# Shaping a nanobody against regulator of G-protein signaling 1

The target was regulator of G-protein signaling 1 from a percomorph fish, a member of a family that helps switch off G-protein signals. The binding site was largely helical, with hydrophobic patches alongside a cluster of charged side chains.

Target sequence: MNESYSWLNIFCYCSLCRAPADDVVAWGESLEQLLECKTGQLVFEDFLRTEYSEENLLFWLACQEYKKITSEAEMTLAAKRMYTEFVQVDAPREINIDCVAREEISGNLSQPGPNCFDGAQRLIYALMENDCYPRFLKSDIYQALLEHNGFGS

Starting nanobody: QVQLVETGGGLVQPGGSLRLSCTASGYTPGTLMMNWVRQAPGKGLEWLSGIMLFSGGTYYVDSVKGRFTISRDNAKNTLYLQMNSLQPDDTAVYFCARLVIGPGGLELAYWGQGTQVTVSS

Folding the sequences together gives this model.
Amino acid sequence: MNESYSWLNIFCYCSLCRAPADDVVAWGESLEQLLECKTGQLVFEDFLRTEYSEENLLFWLACQEYKKITSEAEMTLAAKRMYTEFVQVDAPREINIDCVAREEISGNLSQPGPNCFDGAQRLIYALMENDCYPRFLKSDIYQALLEHNGFGS
Amino acid sequence: QVQLVETGGGLVQPGGSLRLSCTASGYTPGTLMMNWVRQAPGKGLEWLSGIMLFSGGTYYVDSVKGRFTISRDNAKNTLYLQMNSLQPDDTAVYFCARLVIGPGGLELAYWGQGTQVTVSS
């Protein structure tokens, strides 16, 4: 698991994302816009925690970091940690994917490539886009931020 | 404009406990997280703990896990830090601050004046 996405390092986190005030309005245009920077990711994670579904975003973010790994040894370690945390049956943050997707990942764990989780990542992105994201747009959290940083939709 | 006021600091012996309070006058739109930060003499700022505004999720730096507990009372607009098992290297000025969306992105803003905690025999 990539510890850099943890709230535990908040002080260092403050320098990672510079979002202008109008980005809050842009979050309503697409999930892609919402997830483009750390501010949107943090806000969406907070929302998903209120619905007990933050594992979807955490997995998606872990996949983004996984693809940046250049060391084959580090990639193999990361893939095994991601499988244990998100993918295997009864994982502590088990994502909702079918057995075909799960078996495809498990079959590649001994020599994972950069694309090991791409299929699952696309499925989870689609799940968030079609289910959680519409609810986020109606949530108290997003509406309050619109009032502060924008003038409504 | 919000003002934050920390209270509850003081002198305590090693192994002792203190509860810090941070009372806000007013509300800060755009707040994502309420936080405790400390500064030991001659040192930089150290983030300790935070609580998410909407979910209530709590986070701690490893060095204080199990000893410090963050909580809040929304009716009183007050943030708390319960500090147990205090040691001399916990001596610092303790601040509350809010993580907000500002014009330049996320920032720790709206700091209180701080409250001194001194742990010595």

Numbering runs sequentially along each chain and follows no antibody scheme. All structures and changes in binding came from computation, and none was measured.

At the start, the binder's CDR2 met target W7, D46, R49 and I141. CDR1 touched target W7, V43 and H148, CDR3 lay against target T39, L42 and L145, and framework residue W47 rested on target F11. Each design was built on and compared with the baseline, the best design up to that point.

## The three loops

The F54I design showed predicted parity in affinity with the baseline, which was kept. Binder F54, in CDR2, had rested against target I141. The variant could not be placed reliably, but the tie suggested that another hydrophobic side chain could stand in for the ring.

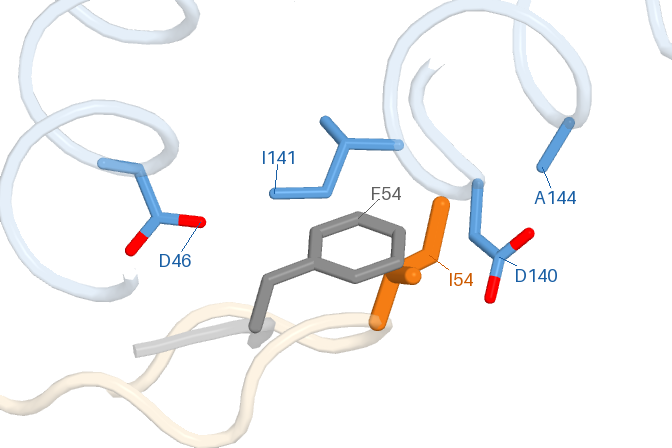
F54I beside target D46, D140, I141 and A144, with the old side chain gray, the new one orange and target residues blue. Throughout, dashed lines are the polar contacts of just the one model drawn; the text counts only contacts that most of the models share.

The P29Y variant's predicted affinity was about the same, and proline stayed. Binder P29, in CDR1, had leaned on target H148. Tyrosine offered a larger, aromatic surface, but where it lay was uncertain.

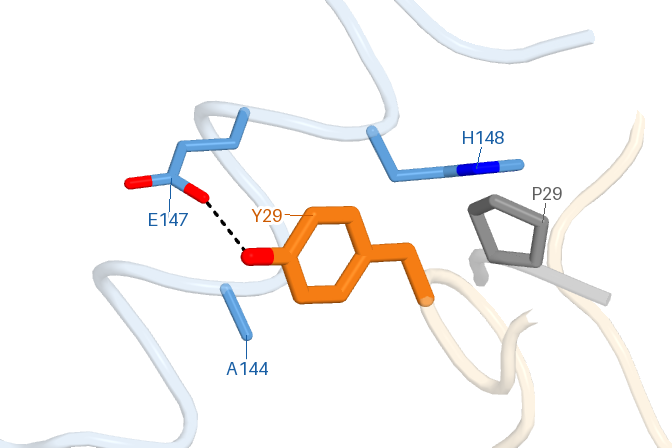
P29Y near target A144, E147 and H148.

When I101W was tried, the baseline remained the better predicted binder. In CDR3, binder I101 had contacted target T39 and L145. No dependable pose emerged for the variant; the indole may have been too bulky for the space that isoleucine filled.

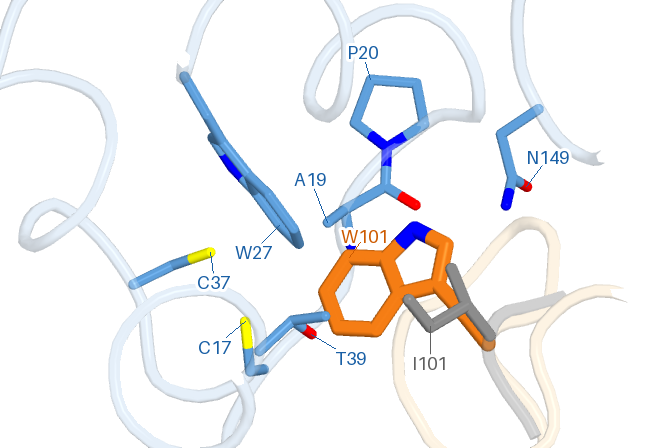
I101W laid onto the baseline pose, with target residues including W27, T39 and N149.

After G104A, the binder was roughly level with the baseline in computed affinity, so glycine was retained. This CDR3 residue had only grazed target R18 and A19, perhaps leaving little for a methyl group to disturb, although the variant's placement was unresolved.

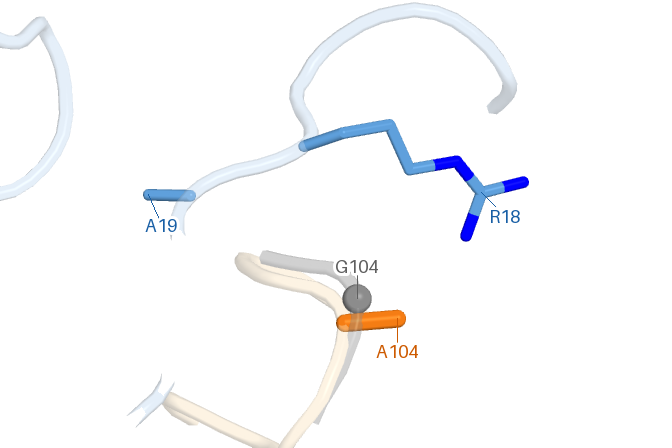
G104A beside target R18 and A19.

## CDR2 and the charged cluster

The M52R+L99V variant's predicted affinity decreased, and both substitutions were dropped. Binder M52 had lain against target W7 and D46, while L99, in CDR3, had brushed target C14. Arginine might have paired with the aspartate, but burying a charge is costly. With no reliable pose and neither substitution tested alone, the cause stayed open.

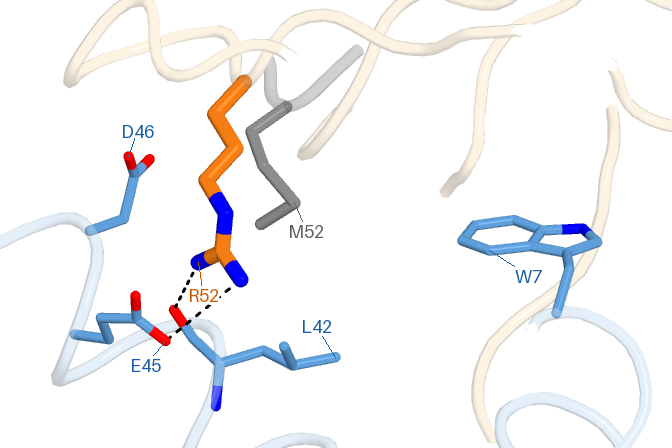
M52R among target W7, L42, E45 and D46.

Against M52N, the baseline held its place as the stronger modelled binder. Asparagine is shorter and more polar than methionine, so it plausibly gave up the packing against target W7 and D46, though the variant's structure was too uncertain to show this.

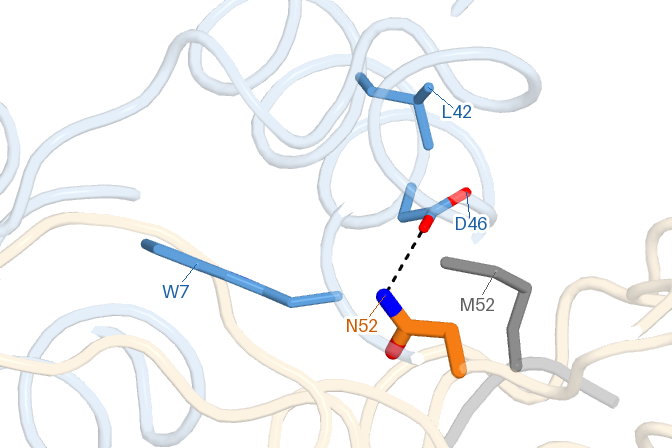
M52N with target W7, L42 and D46.

S55F brought a predicted loss in affinity and was discarded. Binder S55 had hydrogen-bonded to target D46 through both backbone and side chain. The new contacts could not be established, but phenylalanine lacks the hydroxyl and adds bulk, and either difference could have mattered.

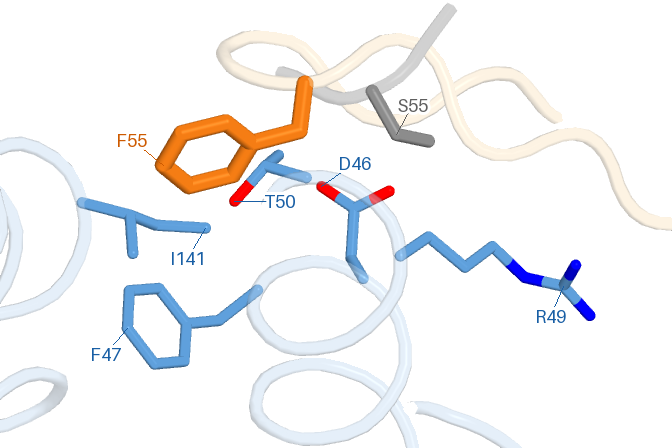
S55F near target D46, F47, R49, T50 and I141.

## Around target T39 to R49

The L32T+F54Y variant's predicted affinity increased, making it the new baseline. In CDR1, binder L32 had packed against target V43, whereas threonine only skimmed that area. Binder Y54 kept the contact with target I141 and added packing and a backbone hydrogen bond to target D46, while binder M52 gained contact with target E45. The contacts pointed toward tyrosine as the useful change, but this design did not isolate it.

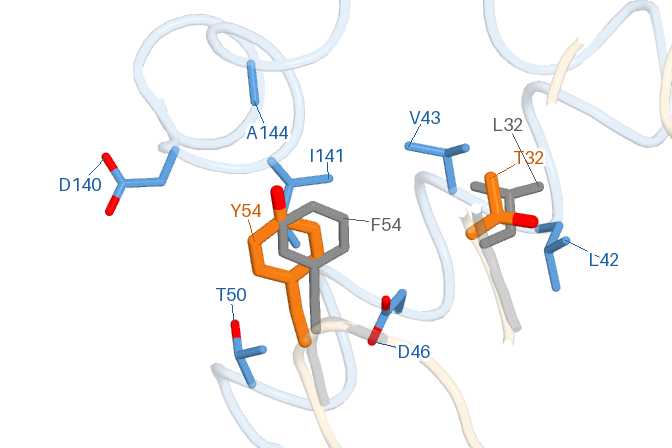
L32T+F54Y with target residues including V43, D46 and I141.

With L106S, the baseline was outperformed in modelled binding, and serine was carried forward. Binder L106, in CDR3, had been lying against target C14, T39 and L42; serine made only glancing contact with the first two. Reduced packing did not explain the gain, although a small polar residue may have let the loop settle more comfortably.

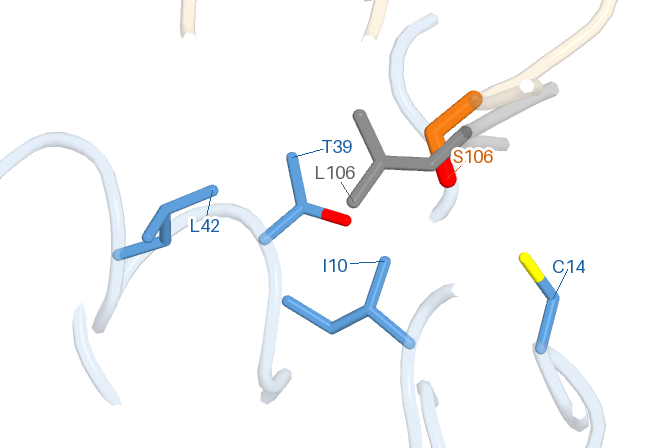
L106S beside target I10, C14, T39 and L42.

After M52F, the binder showed a predicted gain in affinity and became the baseline. Methionine had by then been touching target E45 and D46. In a shifted pose, phenylalanine also reached target L42 and R49, and binder Y59 gained packing against target E45. Charged side chains have nonpolar stems, and a broad ring probably covered these and the leucine better than the residues tried here earlier.

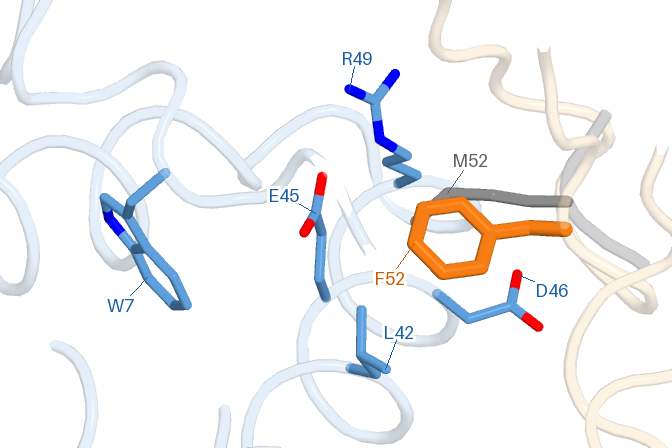
M52F among target W7, L42, E45, D46 and R49.

The G30S+Y54H+S55R+S106L variant's computed affinity fell sharply, and the set was rejected. In the baseline, binder G30 had lightly touched target L145 and H148, binder Y54 and S55 had hydrogen-bonded to target D46, and binder S106 had formed a hydrogen bond to target T39. The variant had no trustworthy pose. Arginine near target R49 and the reversal of the helpful L106S were both suspects, but blame could not be divided.

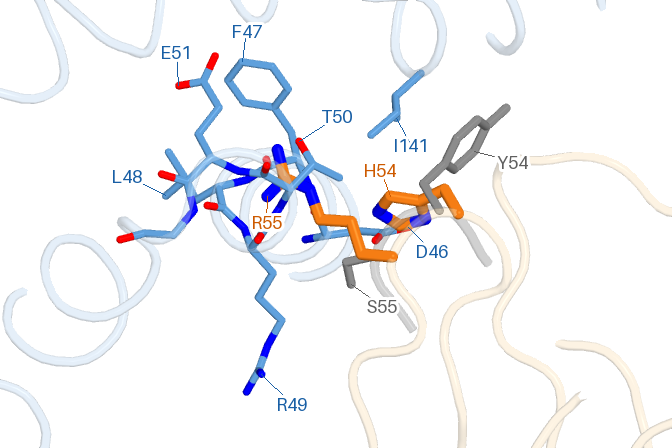
Y54H+S55R laid onto the baseline pose, with target residues including D46, R49, T50 and I141.

T32L matched the baseline as a predicted binder and was not adopted. Threonine had scarcely reached target V43 and D46, while leucine, in a shifted pose, packed against both and against target L42. Closer contact thus brought no clear benefit. The tie also supported the inference that F54Y had driven the earlier paired gain.

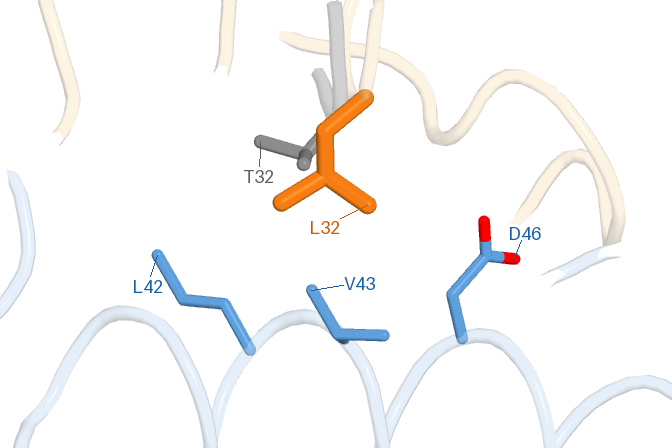
T32L beside target L42, V43 and D46.

## The aromatic residues of CDR2

After L53V+Y59F, the binder showed a large predicted loss in affinity, and the baseline stood. Binder L53 had only brushed target D46, but Y59 had hydrogen-bonded to target E45 and R49. Removal of the tyrosine hydroxyl was the likelier cause, though the variant could not be positioned with confidence and valine might also have altered the loop.

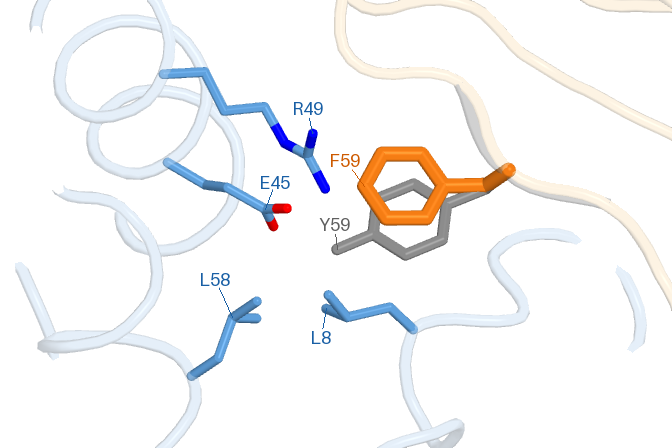
Y59F laid onto the baseline pose near target L8, E45, R49 and L58.

The F52L+Y59R variant's modelled affinity decreased steeply, so neither substitution was kept. The pair removed the binder ring that covered target L42, E45, D46 and R49, along with the tyrosine that bridged target E45 and R49. No clear pose was found. Lost packing, lost hydrogen bonds or repulsion from target R49 could each have contributed.

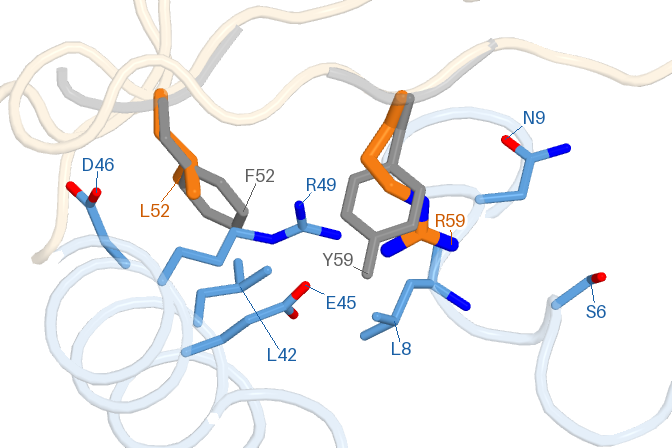
F52L+Y59R laid onto the baseline pose, with target residues including L42, E45, D46 and R49.

When Y54R was introduced, the baseline remained by far the better predicted binder. Tyrosine had packed against target D46 and I141, with its backbone bonded to the aspartate. Arginine found no lasting partner, the pose shifted, and binder P29 lost its contact with target H148. Despite the nearby acidic residues, this position appeared to need hydrophobic surface, which phenylalanine, isoleucine and tyrosine all supplied.

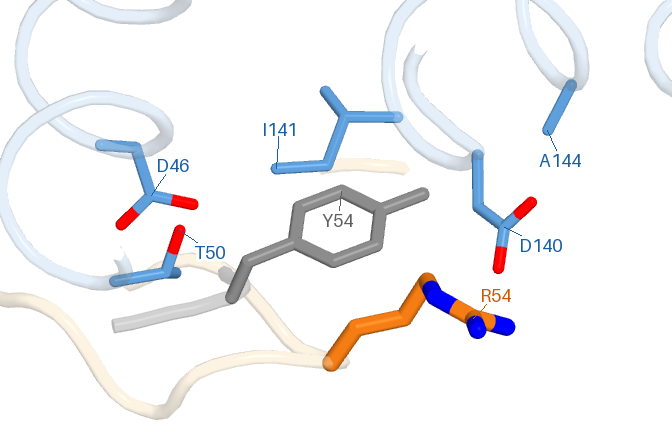
Y54R near target D46, T50, D140, I141 and A144.

## The flanks and center of the site

After G30F+T32L+P103S+E107L, the binder showed a gain in predicted affinity, and all four substitutions entered the baseline. Where binder G30 had offered almost no surface, F30 lay across target I141, A144, L145 and H148. Binder L32 again packed against target L42, V43 and D46. In CDR3, S103 remained peripheral, like the proline before it, while L107 reached target C14 in place of a glutamate with no stable contact.

The pose also shifted, bringing binder N35, L45 and Y54 against target F11, L8 and F47, respectively, and taking binder P29 off target H148. The hydrophobic coverage from F30 and L107 was a plausible source of the gain, since T32L alone had been neutral, but no single substitution could be credited.

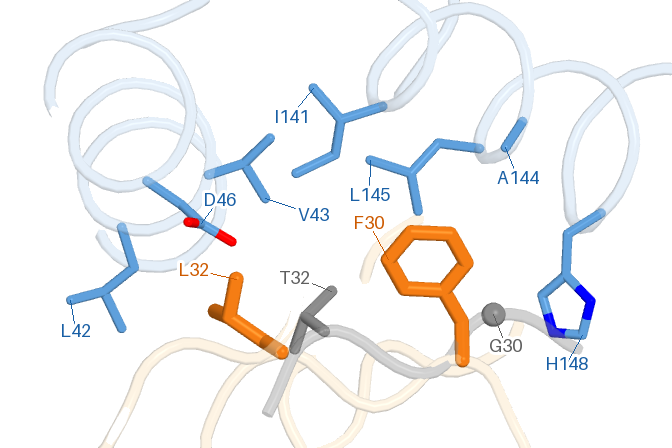
G30F+T32L with target L42, V43, D46, I141, A144, L145 and H148.

The S55H variant's predicted affinity decreased greatly, and serine was retained. Histidine still touched and hydrogen-bonded to target D46, but in a different pose that lacked serine's backbone bond to that residue and its packing against target R49. As with phenylalanine and arginine, the side chain may have been too large to let the backbone approach closely.

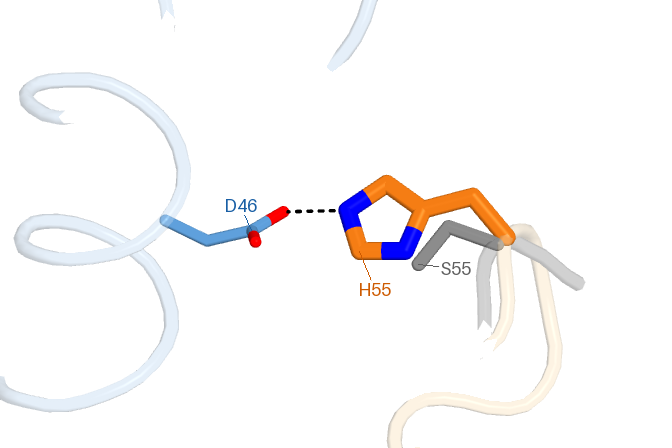
S55H beside target D46, with the old binder laid onto the new pose.

## The whole interface

The best design carried G30F+M52F+F54Y+P103S+L106S+E107L, with position 32 back at its original leucine. It was predicted to bind far better than the starting nanobody, and its interface was modelled with confidence.

Final sequence: QVQLVETGGGLVQPGGSLRLSCTASGYTPFTLMMNWVRQAPGKGLEWLSGIFLYSGGTYYVDSVKGRFTISRDNAKNTLYLQMNSLQPDDTAVYFCARLVIGSGGSLLAYWGQGTQVTVSS

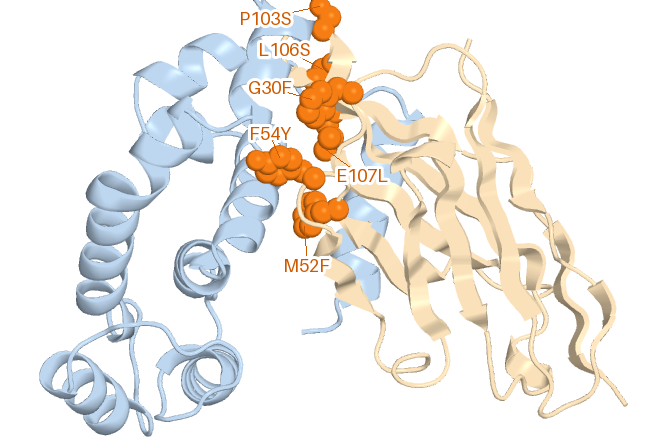
The final complex, with the target pale blue, the binder pale orange and side chains that differ from the start shown as orange spheres.

The predictions favored a CDR2 that met the target's E45, D46 and R49 with uncharged residues: phenylalanine at binder position 52, tyrosine at 54, a small serine at 55 and a hydrogen-bonding tyrosine at 59. Around this center, the preferred binder placed hydrophobic F30, I101 and L107 against the target and had serine at 106, while position 32 accepted leucine or threonine. Binder W47 and its neighbors covered target W7 and F11, and the backbone of binder G104 and G105 bonded to the target loop around D22, although the importance of these contacts was not tested directly.

The predictions argued against bulky residues at binder position 55, tryptophan at 101, asparagine at 52 and, less certainly, replacing Y59. Every design that put arginine into CDR2 fared worse, which suggested that this charged surface was better served by aromatic packing and neutral hydrogen bonds than by added positive charge.